Biochemist: The target is a glutaredoxin from Protostomia, possibly one domain of the protein, with this sequence: MVKANKVVVFMKGVPEEPRCGFSNAVIKILEFHGLKPDVYSAHNVLDNEELRQDIKTFSDWPTIPQVYFNGEFIGGCDVLIKMHQNGELIEELKKIGIKSALLAAQEEKKE

The starting design is this antibody Fv: VH: QVQLVQSGAEVKKPGSSVKVSCKASGGIYPAYEYSWVRQAPGQGLEWMGSILSGLGLPNYAQKFQGRVTITADESTSTAYMELSSLRSEDTAVYYCARTTEDGEVHWGQGTLVTVSS VL: DIQMTQSPSSVSASVGDRVTITCRASQGISNEVNWYQQKPGKAPKLLIYAASTLQSGVPSRFSGSGSGTDFTLTISSLQPEDFATYYCQQGLLSYTFGQGTKVEIK

Predicted structure:
């Protein structure tokens, strides 16, 4: 499941209706970087308690949301916010072949 | 020690607005969720809305949509709740609460807002 | 918004009694229920989150159970400091509270 797409998110709710603020933040960060639904998969853990527990065990991370790039656990909401704010998320997306919309904007501002 | 300190009590006339502040001290997280909850005299707790401070993402209860505005200022670690078009039934104690992704919750002391002519 | 229906509205009990409070969600919410205690003039205090997980520093006489739509808070042996009002809250957006249960001295 974590390898189903380049970007995989486990969240409370769905991207169209997040059910907690921290899950919403993750989806909004992906939107800021220009990721469309066809390049990521989102799994609503509220519909599947076994999945909810299994993904916590798999990542050794006790909370939801959880974000994966090419099957590698990147972190939860706090980690993604930090990476977004310091610019590291652009580089992590680049490593998996995704050009952030924010990188394109930076390249246009070469002054 | 995390502490949330709210602004002082206010007396307002019907039709006006009130803005309550909630200043947090302490904390190590990149983002917090601030919630505003009110309690009218002799009544239960009522969630009004929340904001995720790191990205400024508010969510409002349906009842208050259009009347409430919740904001956060990361530089001062302060959340704000503004309620407009006040009426007598808005008389209540207004609480802020701060939640981390780990589930830690801290509450402010409450702010009494009285709406009377 | 999801409604949370709490019962009973009040309980008259003695020190040492077992007290049970129930809360029903208008639609399934998994285990996303919080329980709060509130004493007069004070802010609410979180007791239990995720239906059954005890908050740090909360006495073990408090316990929670349930999943889906039906949830229970139990105080196994009521103490003098437990006389308060208790609220359930569904822990998903829109974070709706139940009406409260006042636990009083018999």
């Amino acid at each position: 499941m974590v390898k189903a797409n380049k970007v995989v998110v486990f969240m409370k709710g769905v991207p169209e209706e997040p059910r907690c603020g921290f899950s919403n933040a993750v989806i909004k960060i992906l939107e800021f970087h220009g990721l469309k639904p066809d390049v990521y998969s989102a799994h609503n853990v509220l519909d599947n308690e076994e999945l909810r527990q299994d993904i916590k065990t798999f990542s050794d991370w006790p909370t939801i949301p959880q974000v994966y790039f090419n099957g590698e656990f990147i972190g939860g909401c706090d980690v993604l916010i930090k990476m977004h704010q310091n610019g590291e998320l652009i580089e992590e997306l680049k490593k998996i072949g995704i050009k952030s919309a924010l990188l394109a904007a930076q390249e246009e501002k070469k002054e | 020690q995390v502490q949330l300190v709210q602004s002082g009590a206010e007396v307002k006339k019907p039709g006006s607005s009130v803005k309550v502040s909630c200043k947090a001290s302490g904390g190590i997280y990149p983002a917090y969720e601030y919630s505003w909850v009110r309690q009218a005299p002799g009544q239960g707790l009522e969630w009004m809305g929340s904001i995720l401070s790191g990205l400024g993402l508010p969510n409002y209860a349906q009842k208050f949509q259009g009347r409430v505005t919740i904001t956060a200022d990361e530089s001062t670690s302060t959340a704000y709740m503004e309620l407009s078009s006040l009426r007598s039934e808005d008389t209540a104690v207004y609480y802020c609460a701060r939640t981390t992704e780990d589930g830690e919750v801290h509450w402010g002391q409450g702010t009494l807002v009285t709406v009377s002519s | 918004d999801i409604q949370m229906t709490q019962s009973p509205s009040s309980v008259s009990a003695s020190v040492g009694d077992r007290v049970t409070i129930t809360c029903r969600a208008s639609q399934g919410i998994s285990n996303e229920v919080n329980w709060y205690q509130q004493k007069p003039g004070k802010a609410p205090k979180l007791l239990i989150y995720a239906a059954s997980t005890l908050q740090s520093g909360v006495p073990s006489r408090f316990s929670g159970s349930g999943s889906g739509t039906d949830f229970t808070l139990t105080i196994s042996s009521l103490q003098p400091e437990d006389f308060a009002t208790y609220y359930c809250q569904q822990g998903l957006l829109s974070y709706t509270f139940g009406q409260g249960t006042k636990v009083e001295i018999k």

Structural biologist: Every structure and every effect on binding here is computed rather than measured, based on how a structure prediction model judges the interface.

Biochemist: Numbering sequentially along each chain, with H: for heavy and L: for light, what does L:E32W do?

Structural biologist: It is predicted to impair binding severely. In the starting design, L:Glu32 in CDR-L1 lies against target Lys12 and forms salt bridges with Lys12 and Arg52. With tryptophan, the complex cannot be placed with confidence. I infer that this basic patch favors a carboxylate, though the bulk of the indole could also be at fault. The starting design remains the running best.

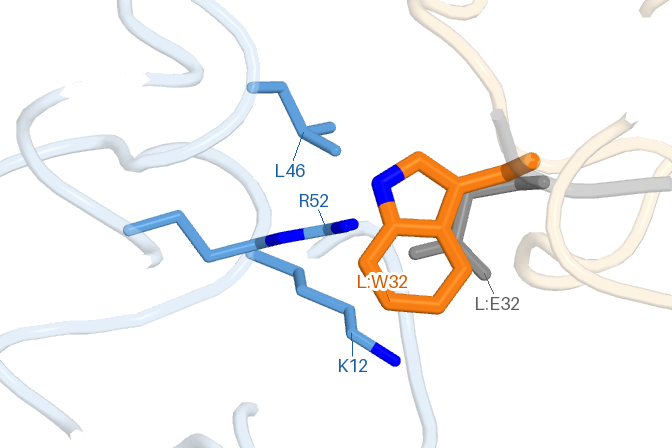
L:E32W beside target Lys12, Leu46 and Arg52, with the old side chain gray, the new one orange and target residues blue. Here and below, any dashes link polar atoms that lie close in one sampled model; the text counts only contacts that most of the models share.

Biochemist: What about H:T99D, in CDR-H3?

Structural biologist: Predicted binding is essentially unchanged. H:Thr99 only grazes target Phe22, and aspartate does the same. The new charge finds no partner on the target, and the substitution is not kept.

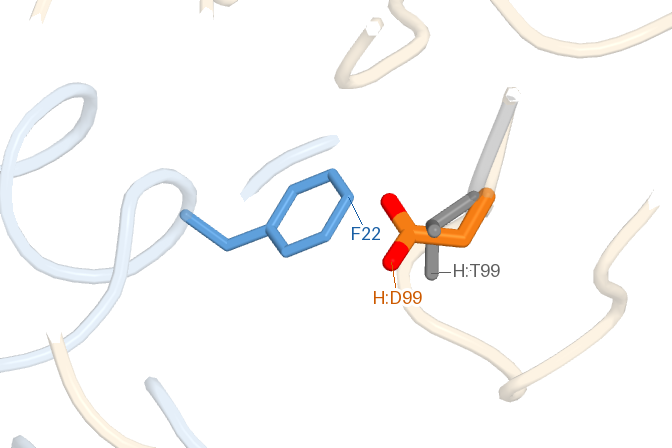
H:T99D near target Phe22.

Biochemist: How does a mutant with H:E33K, H:N59I and H:T99Y fare?

Structural biologist: Predicted affinity is far lower. In the running best, H:Glu33 in CDR-H1 rests against target Phe22, while H:Asn59 in CDR-H2 brushes Asn24 and H:Thr99 brushes Phe22. The mutant has no reliable pose to inspect. A charge reversal and a large new ring might together disturb the space around Phe22, but no single substitution can be blamed. All three are dropped.

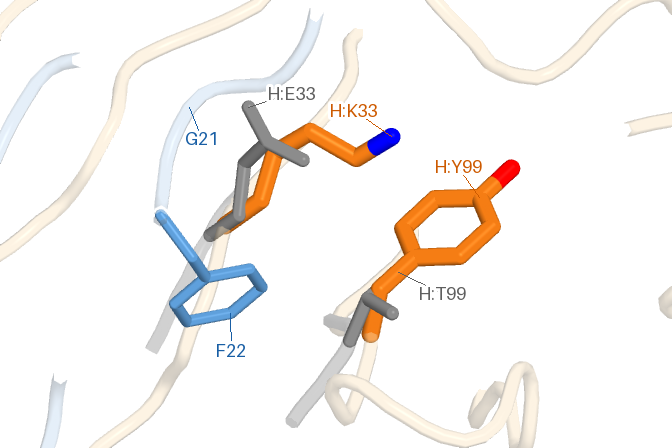
H:E33K and H:T99Y near target Gly21 and Phe22, with the mutant laid onto the earlier design's pose.

Biochemist: And H:D102T?

Structural biologist: It leaves predicted binding about where it was. This CDR-H3 position makes only glancing contact with target Thr63, as either aspartate or threonine. Its charge seems dispensable, and the running best stays as it is.

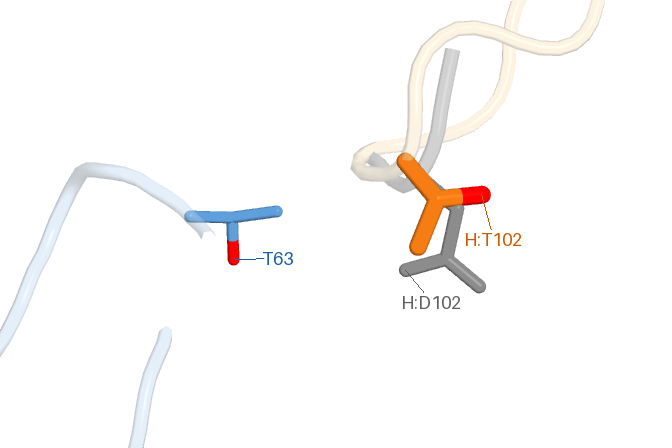
H:D102T near target Thr63.

Biochemist: What happens with H:L55V, H:E101Y and L:L92D together?

Structural biologist: They are predicted to diminish binding greatly, and are discarded. No dependable pose emerges, but we can see what is replaced. H:Leu55 in CDR-H2 covers target Ala25 and Ile29, and L:Leu92 in CDR-L3 lies against Arg19 and Leu46. H:Glu101 in CDR-H3 touches Phe22, Cys77 and Asp78, and hydrogen-bonds to the backbone of the latter pair. Those residues begin a helix, where exposed amide groups generally welcome a carboxylate. Tyrosine lacks that group, valine has less reach than leucine, and aspartate puts charge beside Leu46, so any of them could contribute.

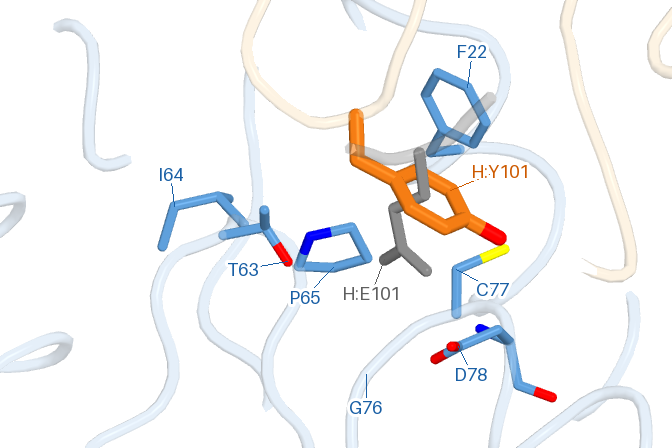
H:E101Y among target Phe22, Thr63, Cys77, Asp78 and their neighbors.

Biochemist: Take H:E33Y, H:L57F and L:N31E next.

Structural biologist: Predicted binding is reduced. H:Tyr33 keeps the contact with target Phe22 and adds Gly21. In CDR-H2, H:Leu57 lay across Ala25 and Lys28, whereas phenylalanine holds only Lys28. L:Asn31 in CDR-L1 skimmed Arg52, but glutamate sits against Glu49, bringing like charges together. L:Ser30 gains contact with Leu46 and a hydrogen bond to Arg52. The repulsion and the lost Ala25 contact plausibly outweigh the gains, though their effects cannot be separated. None of the substitutions is kept.

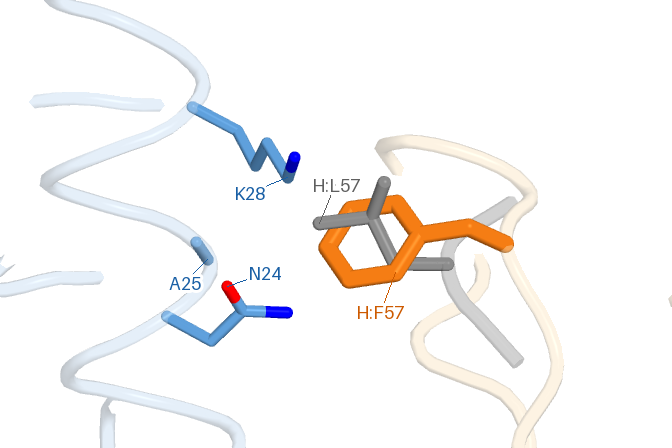
H:L57F beside target Asn24, Ala25 and Lys28.

Biochemist: What does L:L93F do in CDR-L3?

Structural biologist: Predicted affinity is much the same. L:Leu93 lies against target Arg19 and Cys20 and hydrogen-bonds to Arg19 through its backbone. Phenylalanine preserves all this and also reaches Gly21. The backbone probably does much of the work here, which would explain why either side chain serves. Leucine stays.

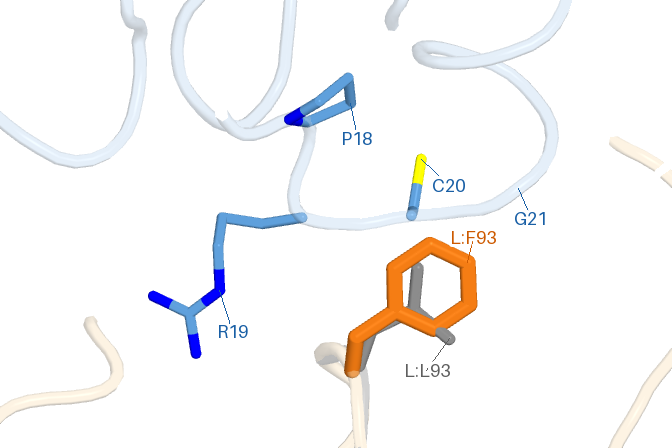
L:L93F beside target Pro18, Arg19, Cys20 and Gly21.

Biochemist: How about H:L55M, H:D102V and L:Q90E?

Structural biologist: There is no appreciable change in predicted binding. H:Met55 gives up target Ala25, retains Ile29 and extends to Phe32 and Ile81, exchanging one hydrophobic contact for others. H:Val102 grazes Thr63 as aspartate did. In CDR-L3, L:Glu90 loses the faint touch that glutamine had with Arg19, and elsewhere L:Glu32 picks up Leu46. The changes may be minor or may cancel, and the starting design is still the running best.

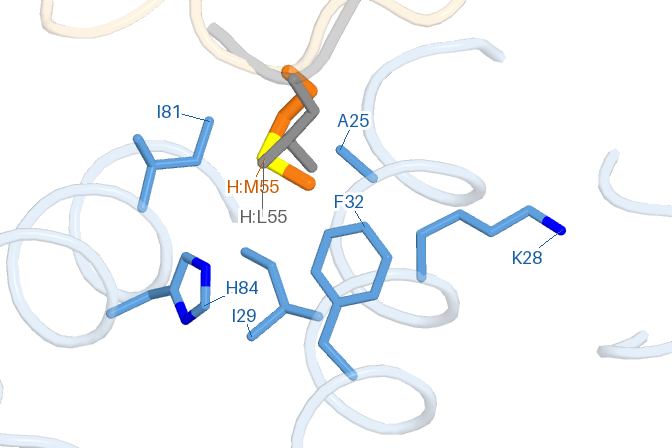
H:L55M near target Ala25, Ile29, Phe32, Ile81 and their neighbors.

Biochemist: And the combination of H:T99V, H:E101I and L:Q90Y?

Structural biologist: Predicted binding is sharply reduced, so it is set aside. The model settles on no convincing arrangement. H:Thr99 and L:Gln90 had only marginal contacts, with target Phe22 and Arg19 respectively, while isoleucine cannot reproduce the hydrogen bonds of the H:Glu101 side chain to the Cys77 and Asp78 backbone. That makes H:E101I a natural suspect, although the other substitutions could distort their loops.

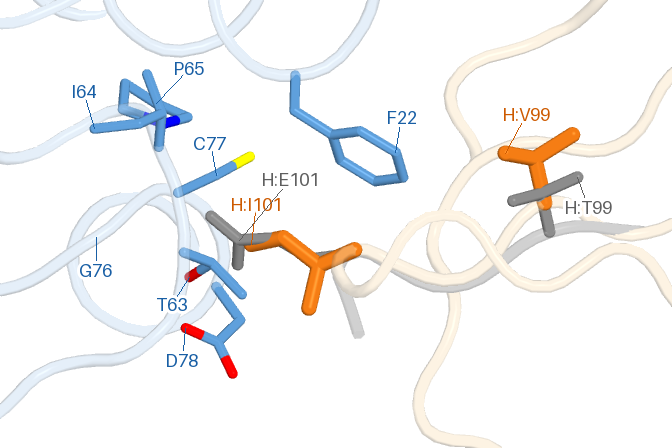
H:E101I and H:T99V near target Phe22, Thr63, Cys77, Asp78 and their neighbors.

Biochemist: What comes of H:Y29M, H:T100I and H:E101N?

Structural biologist: This mutant is predicted to impair binding. H:Asn101 lies against target Thr63, having lost glutamate's contacts with Phe22, Cys77 and Asp78, including the hydrogen bonds. H:Met29 in CDR-H1 meets Asp78 more fully than tyrosine did, H:Ile100 in CDR-H3 loses threonine's light touch on Phe22, and H:Asp102 gains a salt bridge to Lys12. Those gains apparently fall short, and the mutant is dropped. Tyrosine, isoleucine and asparagine at H:101 all accompany lower predicted affinity, which suggests that glutamate matters, but it is never replaced alone.

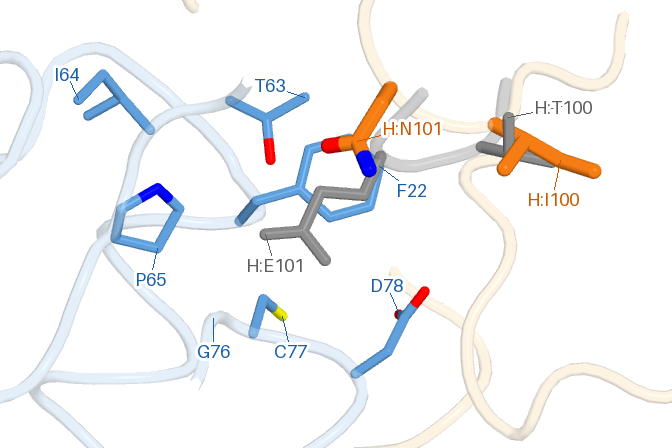
H:E101N and H:T100I near target Phe22, Thr63, Cys77, Asp78 and their neighbors.

Biochemist: What about H:P30I, in CDR-H1?

Structural biologist: It is predicted to improve binding. H:Pro30 sat against target Asp78 and Ile81. Isoleucine contacts Lys82 instead and hydrogen-bonds to Asp78 through its backbone, as H:Ala31 now does too. H:Tyr29 settles against Asp78, H:Leu52 in CDR-H2 adds Gly21, and the close approach of like charges between H:Glu101 and Asp78 disappears in this model. Proline has no amide hydrogen and restricts the backbone, so replacing it probably lets the loop offer hydrogen-bond donors to Asp78. This mutant becomes the running best.

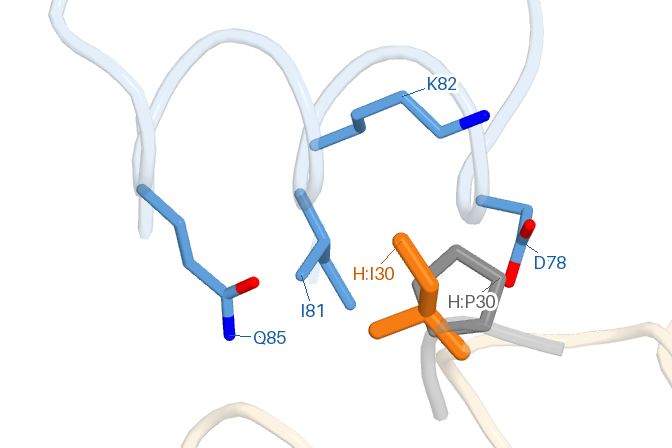
H:P30I beside target Asp78, Ile81, Lys82 and Gln85.

Biochemist: On that background, what does H:E33V do?

Structural biologist: Predicted binding holds steady. Valine rests against target Phe22 just as glutamate did, suggesting that this position supplies nonpolar contact and needs no negative charge. L:Leu93 loses part of its hydrogen bonding to Arg19, at no evident cost. The substitution is not carried forward.

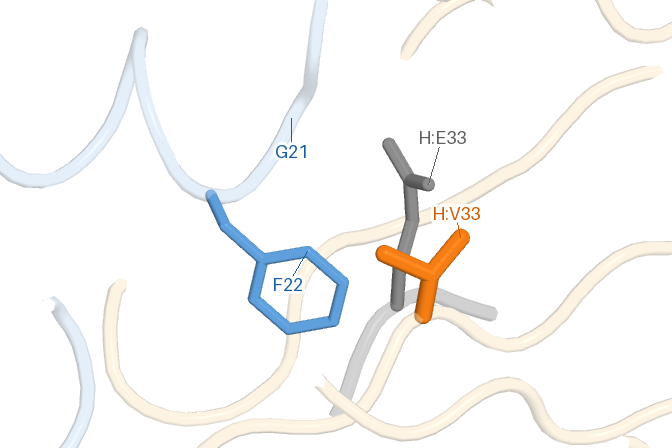
H:E33V beside target Gly21 and Phe22.

Biochemist: How do H:P58T, H:T100E and L:Q55F fare together?

Structural biologist: Predicted affinity is higher. Neither H:58 in CDR-H2 nor L:55 in CDR-L2 makes steady contact with the target before or after, and H:Glu100 only skims Phe22, as threonine did. The new contacts lie elsewhere, with H:Ile30 now against Asp78 and H:Leu57 reaching Asn24. An indirect effect on loop shape is possible, but the contacts do not reveal which substitution helps. All three join H:P30I in the running best.

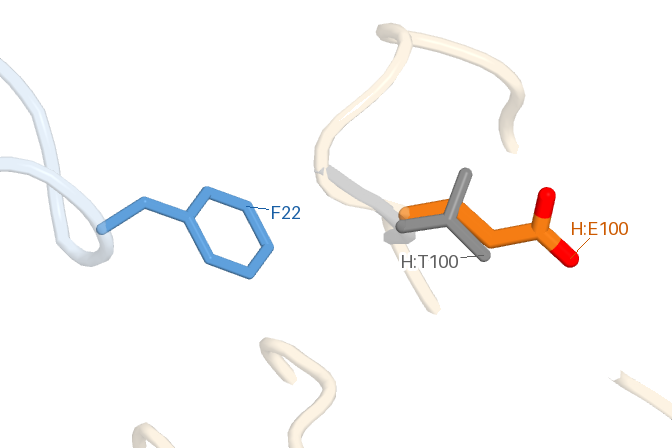
H:T100E near target Phe22.

Biochemist: And H:V105T?

Structural biologist: It makes no real difference to predicted binding. This CDR-H3 position stays clear of the target with either side chain. H:Ala31 gains contact with target Phe22 and H:Leu55 with Ile81, while H:Ile30 no longer presses against Asp78. These shifts bring no net benefit, so valine stays.

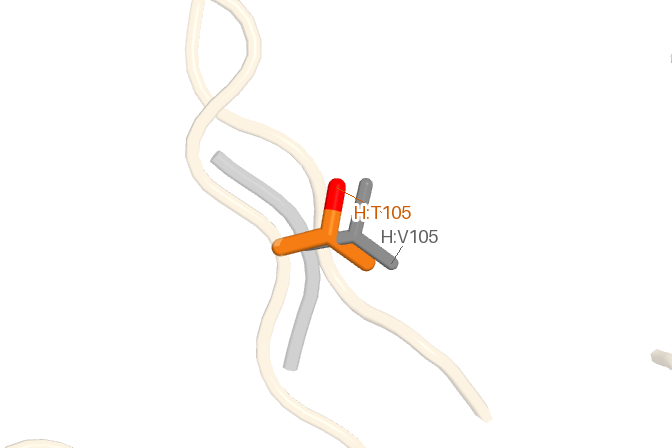
H:V105T, with no target residue close enough to be drawn.

Biochemist: What is the effect of H:A31F, H:D102H and L:L92D?

Structural biologist: Predicted affinity is much lower, and the mutant is not kept. Its pose is too uncertain to read. In the running best, the H:Ala31 backbone hydrogen-bonds to target Asp78, and a phenyl ring might crowd that approach. H:Asp102 only brushes Thr63, and threonine and valine there came with little change. L:L92D again replaces the leucine against Arg19 and Leu46. Both mutants carrying it fare very poorly, but each has other substitutions, so its role is unproven.

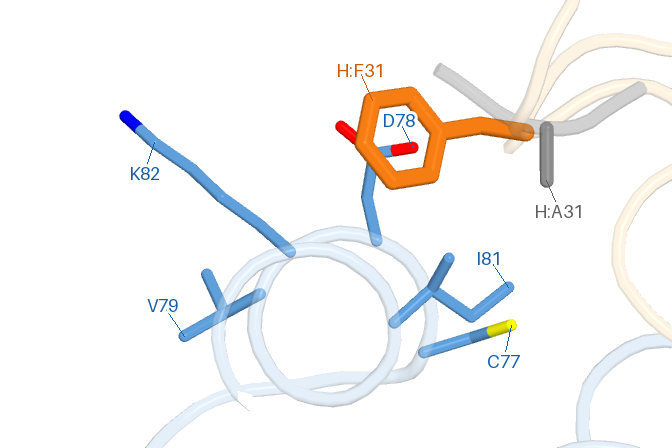
H:A31F near target Cys77, Asp78, Val79, Ile81 and Lys82, with the mutant laid onto the earlier design's pose.

Biochemist: What about L:N31I?

Structural biologist: Predicted binding is effectively unchanged. In the running best, L:Asn31 hydrogen-bonds to target Arg52, and isoleucine packs against that residue instead. H:Ile30 also loses its packing against Asp78. The asparagine's hydrogen bond seems replaceable, but the exchange offers no advantage and is not adopted.

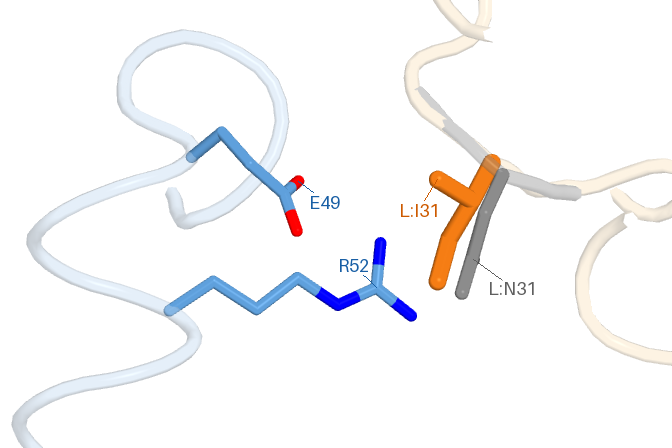
L:N31I beside target Glu49 and Arg52.

Biochemist: Which design is best overall?

Structural biologist: The one carrying H:P30I, H:P58T, H:T100E and L:Q55F. Its predicted binding is greatly improved over the start, although the modelled interface is only moderately confident. Its sequences are: VH: QVQLVQSGAEVKKPGSSVKVSCKASGGIYIAYEYSWVRQAPGQGLEWMGSILSGLGLTNYAQKFQGRVTITADESTSTAYMELSSLRSEDTAVYYCARTEEDGEVHWGQGTLVTVSS VL: DIQMTQSPSSVSASVGDRVTITCRASQGISNEVNWYQQKPGKAPKLLIYAASTLFSGVPSRFSGSGSGTDFTLTISSLQPEDFATYYCQQGLLSYTFGQGTKVEIK

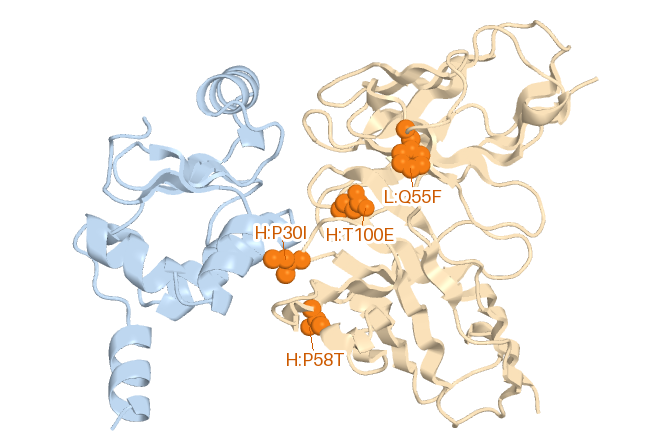
The whole final complex, with the target pale blue, the binder pale orange and side chains that differ from the start as orange spheres.

Biochemist: So what does this target want from a binder?

Structural biologist: The predictions favor acidic side chains at particular spots. L:Glu32 pairs with target Lys12 and Arg52, and H:Glu101 hydrogen-bonds to the Cys77 and Asp78 backbone, even though it again sits near the charge of Asp78 in the final model. They also favor a CDR-H1 backbone free to hydrogen-bond to Asp78, with isoleucine at H:30 and, more tentatively, a small residue at H:31.

Hydrophobic contacts carry much of the rest. H:Leu52, H:Leu55 and H:Leu57 cover the target helix from Gly21 to Ile29, and L:Leu92 lies against Arg19 and Leu46. H:33 accepts glutamate or valine against Phe22, and L:93 accepts leucine or phenylalanine while its backbone holds Arg19.

The clearest things to avoid are tryptophan at L:32 and proline at H:30. Combined substitutions also argue, less firmly, against replacing H:Glu101, adding bulk and positive charge around Phe22, or placing an acid at L:92 or at L:31 beside Glu49. Changes at the fringe mostly do little to predicted binding, though H:P58T, H:T100E and L:Q55F are favored as a set.